The target is the hydrogenase maturation factor HypA from Lentisphaerota.

Target sequence: MHELALATSLVEQITAVMKYERASKLHSVRISIGRFSGVEKVALKFAFPMAAERTPAAGAKLIVEITDMKLKCRACGKETIAEIPLAKCGKCDSLDVEVVCGRELIIKSMEIE

Starting nanobody, numbered sequentially along the chain: QVQLVETGGGLVQAGGSLRLSCATSGFIFNILVIGWYRQAPGKERELVASIILGSTTNYADSVKGRFTISRDNAKNTISLEMNSLKPDDTAVYYCNILIFKGGVTDNWGQGTQVTVSS

The predicted pose of the binder on its target:
């Protein structure tokens, strides 16, 4: 599913947070997406207003940051930044690695009223 | 579902301190809201403290300056440090998280009793 499905999921998360905060208006939201996530930043920025229409998030500015994929090797214990879309240790070439961050879409902050 | 386990409750004299901990049974994913709630006998459950999006903290007016909420991401624990305790703080304290995992879900622990004697 494309960036519209991601934008819809993002609005669901935003709305849930706004409900907890008892916020009536969202001015902006900052998110991070993984460099190798396959998510197209420009397409997401176009899809977001459509998904947010008729919700409390309507009219909000979407700010998108790109995050590197960080790996921790279970074989050698080193942390490395993935340079290709492959979860492989940059030091010892082991495939036995954990993706520590930079794989998922994460809401970093929201400016609310 | 995520399992939440509270520990650290008990009996303490007025003016004393307690530290509550809440451990998750497994995953840390998109945690949107972390909260501590309390419910005294005959009263409604009320928000005590919360962390929003890992950074913004909120406190009930009745506990500001006395209670501190925190999260240790490395240990997957949520803590509530309670100082200058009063008898009015007597309640069952519940850990709560709002997470996104295939949808938004609201998760609660079973609670831990805090009793403050005068």

All structures and outcomes here are computed predictions, and none comes from an assay.

## Step 1: G54Q

The binder's G54, in CDR2, has no stable contact with the target. G54Q is expected to help, and it becomes the baseline, the best design so far. Q54 finds no lasting partner either, so the contacts do not explain the gain.

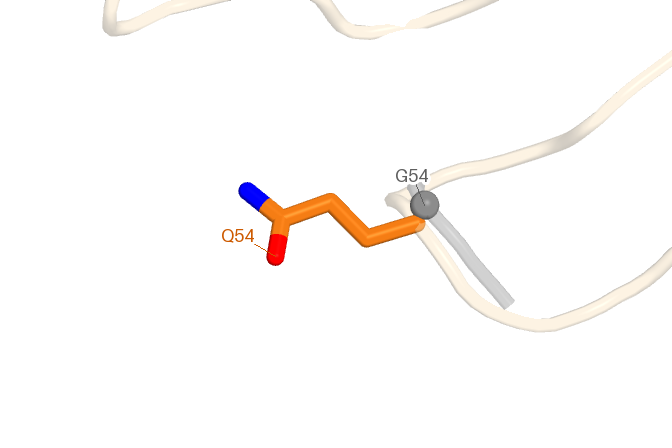
G54Q, with the old side chain gray and the new one orange; target residues, blue in close-ups, are too distant to be drawn here. Dashes in these pictures mark polar contacts in a single prediction; some don't hold up in repeat predictions, and the text doesn't count them.

## Step 2: V104W

V104W replaces a CDR3 valine that rests against the target's helical residues E12 and A16. The variant is a far poorer predicted binder. It cannot be placed reliably on the target, probably because tryptophan is too bulky for a spot so close to the helix.

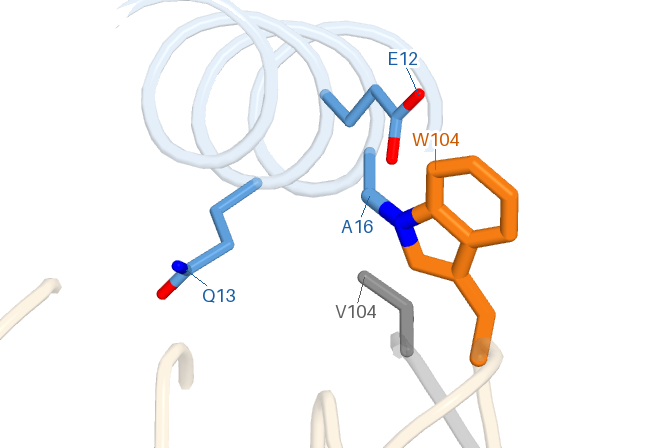
V104W beside target E12, Q13 and A16.

## Step 3: L32Q, L98F, F100I

In CDR1, L32 lies against target Q13 and V17. In CDR3, L98 meets target A16 and F100 meets Q13. Together, L32Q, L98F and F100I are expected to reduce affinity sharply. No dependable binding geometry emerges. Making one nonpolar contact polar while reshaping its neighbors may spoil the fit, but no edit can be singled out.

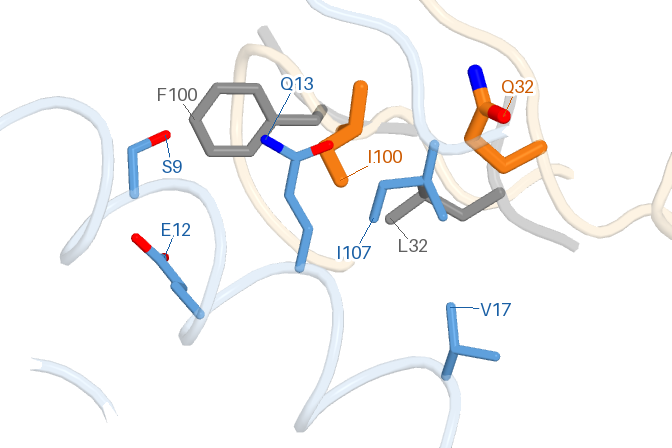
F100I and L32Q laid onto the earlier pose, near target Q13 and V17.

## Step 4: F29S, V104P

F29S changes a CDR1 residue that only grazes target V99, V100 and I106, while V104P changes the valine on target E12 and A16. The pair is inferior by the score. S29 brushes target E104, and P104 keeps A16 but loses E12, which the binder's F100 picks up. Proline's rigid ring may distort CDR3, though this step cannot separate the edits.

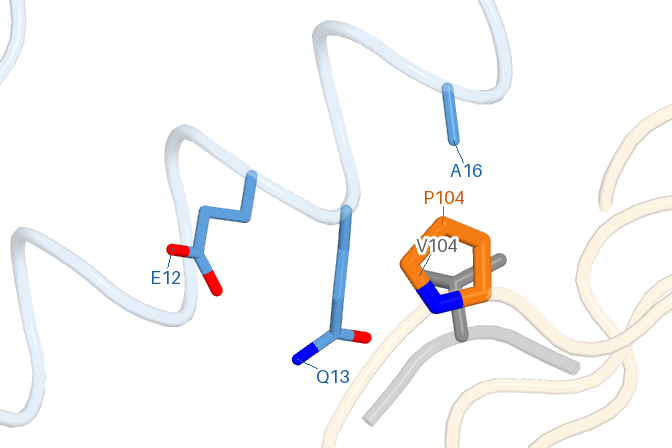
V104P beside target E12, Q13 and A16.

## Step 5: N58S, V104E, D106S

In this baseline, CDR2's N58 just reaches target E21, V104 sits on target E12 and A16, and CDR3's D106 has no regular partner. Combining N58S, V104E and D106S is expected to hurt badly. The model finds no trustworthy pose. Repulsion between the new glutamate and target E12 is one possible cause.

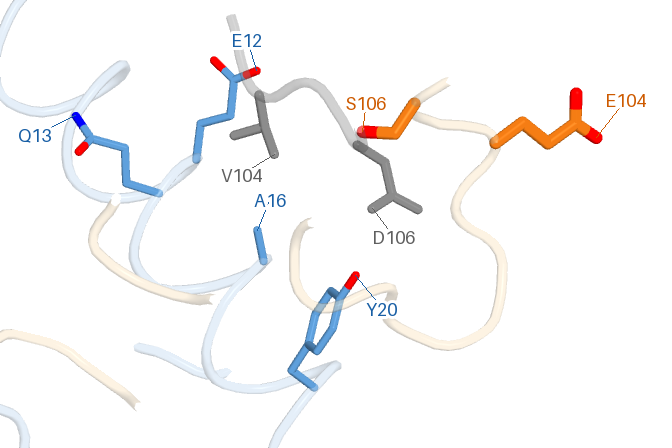
V104E and D106S laid onto the earlier pose, near target E12, A16 and Y20.

## Step 6: F100Y

F100Y adds a hydroxyl to the CDR3 ring that leans on target Q13. Predicted affinity is essentially unchanged, so the baseline stays. Y100 hydrogen-bonds to target S9 and contacts E12 and Q13, while the binder's Y37 meets target Y20. The new bond may only repay the cost of taking the hydroxyl out of water.

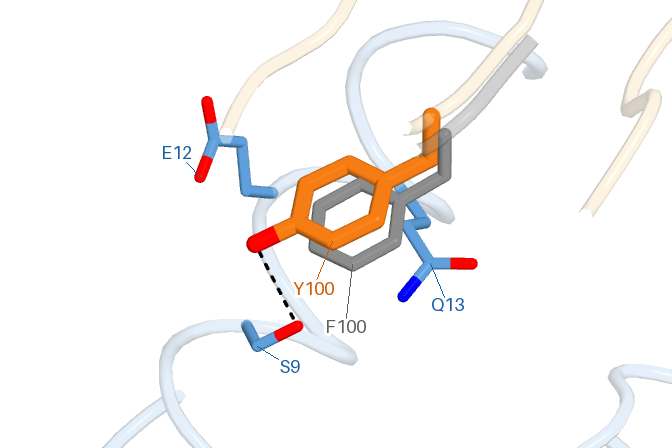
F100Y with target S9, E12 and Q13.

## Step 7: L32T, L53M, N96D

L32 covers target Q13 and V17. CDR2's L53 spans target V17 and the strand residues I107, S109 and M110, and CDR3's N96 hydrogen-bonds to target Y20. With L32T, L53M and N96D, the design is far inferior by the score. Its placement is uncertain. Lost nonpolar packing or a partly buried charge could be responsible.

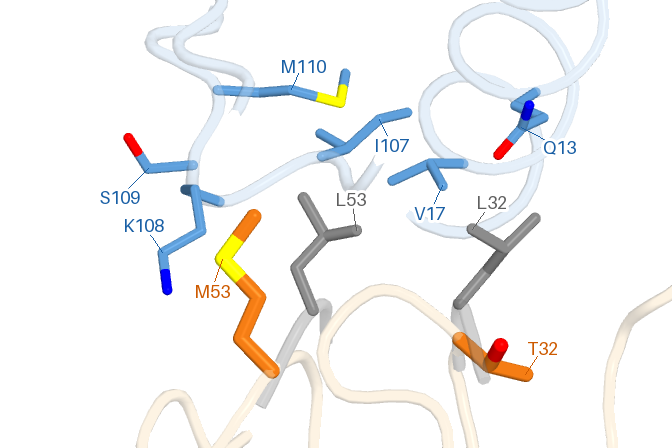
L53M and L32T laid onto the earlier pose, near target V17, I107 and M110.

## Step 8: I34M, N96T, D106E

Of the binder residues changed by I34M, N96T and D106E, only N96 holds a steady contact, its hydrogen bond to target Y20. The combination is expected to enhance affinity and becomes the baseline.

T96 keeps that bond and also presses against Y20, which M34 and E106 touch lightly. The binder's framework Y37 gains packing and a hydrogen bond to Y20's backbone, and its V33 reaches target V17. A snugger enclosure of Y20 is the likely benefit, with credit belonging to the set.

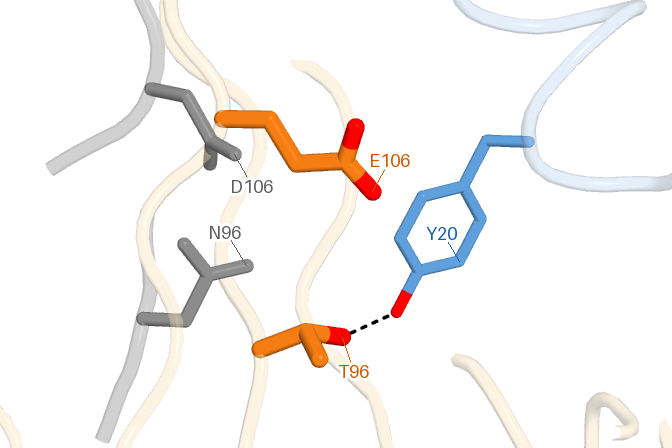
N96T and D106E around target Y20.

## Step 9: S50G

S50G removes a CDR2 hydroxyl that hydrogen-bonds to target E21. This is expected to hurt greatly. G50 makes no lasting contact. Although the binder's F29 gains target E104, its V33 loses V17, and its Y37 and R45 lose backbone hydrogen bonds with target Y20 and R22. The serine seems both to satisfy the carboxylate and to steady the surrounding interface.

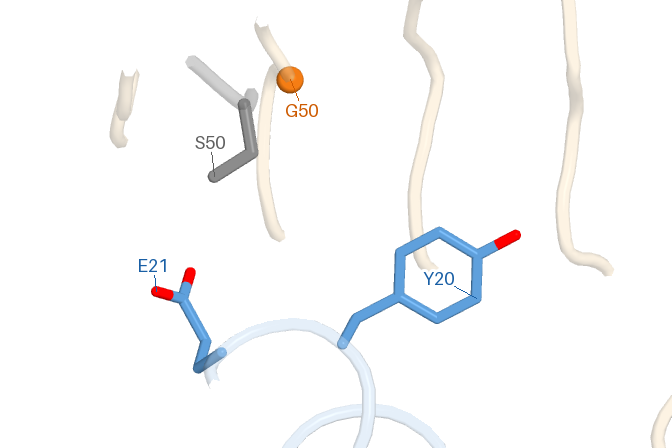
S50G near target Y20 and E21.

## Step 10: F29S

F29S now comes alone, at a CDR1 position with no persistent target contact in this baseline. The result is a better predicted binder and is carried forward. S29 also stays clear of the target, and the binder's R45 loses its bond to target R22, so contacts offer no explanation. In hindsight, V104P is the likelier liability in step 4, although the baseline differs.

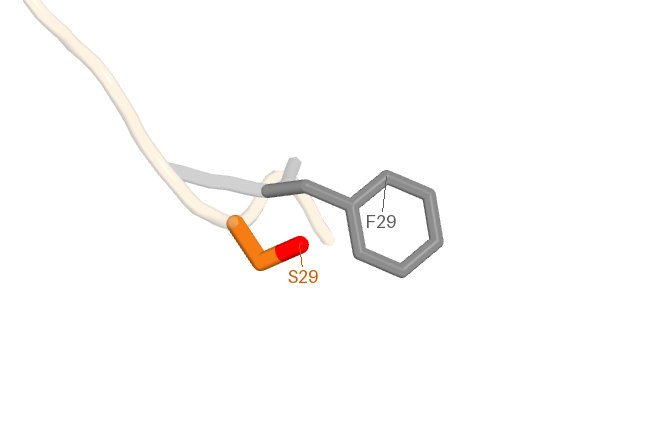
F29S, with no target residue close enough to draw.

## Step 11: L98D

The binder's L98 lies across target A16 and V17. L98D is expected to reduce affinity severely. No convincing complex forms in the model. Aspartate probably gives up hydrophobic contact while forcing a charge against side chains that cannot compensate for it.

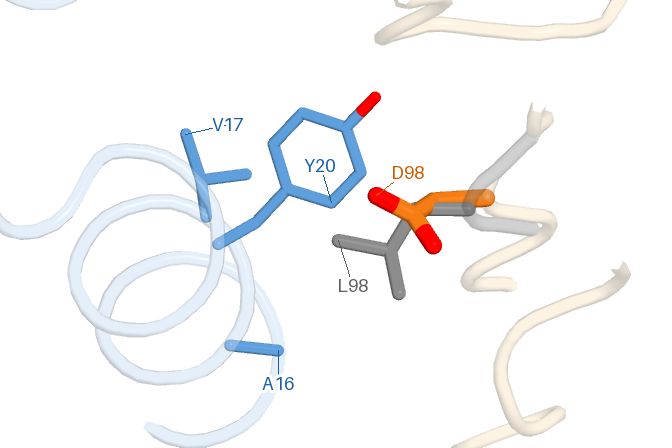
L98D laid onto the earlier pose, by target A16, V17 and Y20.

## Step 12: M34T, T96N

M34T alters a CDR1 residue that skims target Y20, and T96N replaces the threonine that bonds to and packs against it. The variant is much inferior by the score.

T34 has no stable contact and N96 hardly reaches Y20. The binder's Y37 trades its bond to Y20's backbone for another to the same residue, I52 gains contact with Y20 as L47 loses it, and V33 leaves target V17. This rearrangement suggests that position 34, position 96 or both help seat the tyrosine.

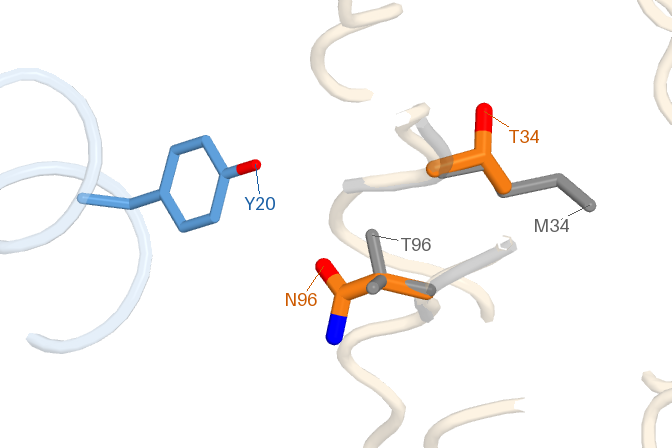
T96N and M34T near target Y20, with the old binder laid onto the new pose.

## Step 13: G103Y

CDR3's G103 sits at the fringe of target E12. G103Y is expected neither to help nor to hurt appreciably, and it is not kept. Y103 finds no regular partner, though the binder's V104 adds target Q13. The ring may simply face solvent.

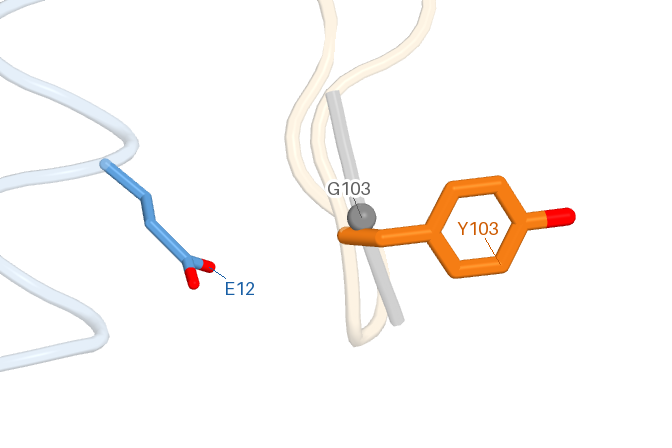
G103Y near target E12.

## Step 14: S55G, F100L

CDR2's S55 faintly contacts target K108, and F100 rests on target Q13. S55G with F100L gives a much poorer predicted binder. G55 loses its contact while L100 retains Q13, which hardly accounts for so large a drop. A looser CDR2 or the missing aromatic ring could each contribute.

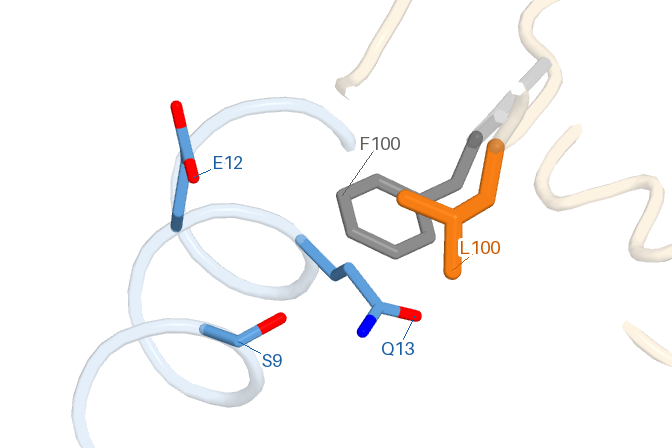
F100L beside target S9, E12 and Q13.

## Step 15: T56Q, T57L

T56Q and T57L replace neighboring CDR2 threonines, neither in steady contact with the target. The pair is superior by the score and becomes the baseline. Q56 lies against target S109 and hydrogen-bonds to the backbone of M110, while L57 stays unengaged. Glutamine's longer reach to the strand plausibly explains the gain, though it is not tested alone.

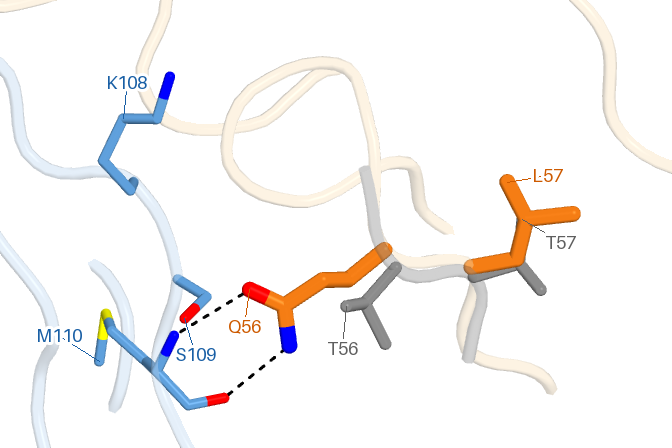
T56Q and T57L by target K108, S109 and M110.

## Step 16: V33I, L98I, F100Y

The binder's V33 contacts target V17 and Y20, L98 contacts A16 and V17, and F100 contacts Q13. V33I, L98I and F100Y together are expected to reduce affinity, so the baseline stands.

I33 adds target E21, I98 shifts to Y20, and Y100 hydrogen-bonds to S9 and E12. The binder's E106 engages Y20, but G35, Y37 and L47 each lose an interaction with it. Since F100Y alone is neutral on an earlier baseline, the isoleucines are the likelier cause, perhaps by crowding Y20.

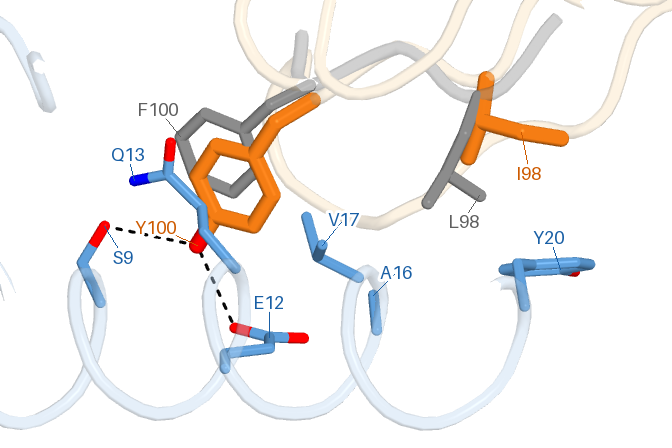
F100Y and L98I along target S9, E12, Q13, A16, V17 and Y20.

## What this target wants

The best design, from step 15, carries F29S, I34M, G54Q, T56Q, T57L, N96T and D106E. It is a far better predicted binder than the start, with a confidently modelled interface.

Final sequence: QVQLVETGGGLVQAGGSLRLSCATSGFISNILVMGWYRQAPGKERELVASIILQSQLNYADSVKGRFTISRDNAKNTISLEMNSLKPDDTAVYYCTILIFKGGVTENWGQGTQVTVSS

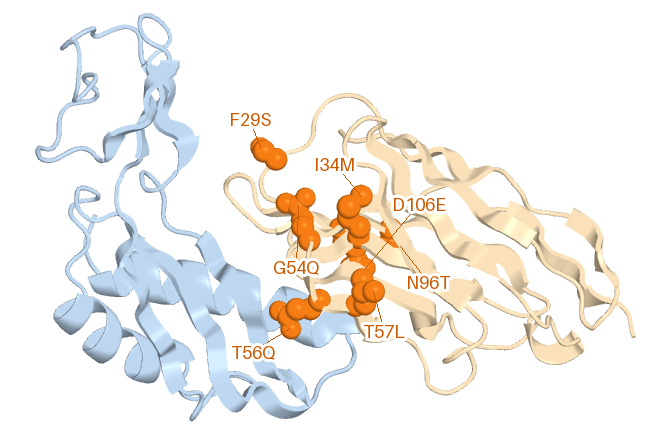
The final complex, with the target pale blue, the binder pale orange and side chains that differ from the start as orange spheres.

The predictions favor covering the target's helix at E12, Q13, A16 and V17 with nonpolar binder side chains: leucines at 32 and 98, valines at 33 and 104, and an aromatic ring at 100. They also favor enclosing target Y20 with V33, Y37, L47 and T96, supported by hydrogen bonds from Y37, T96 and the G35 backbone.

Target E21 suits neutral hydrogen-bond donors, notably the binder's S50, alongside N58. On the target's strand, binder L53 covers I107, S109 and M110, while a longer polar side chain, Q56, reaches the backbone.

The clearest things to avoid are a negative charge at binder position 98, a bulky ring at 104 and loss of the hydroxyl at 50. Extra contacts do not guarantee better predicted binding, especially when the packing around target Y20 is disturbed.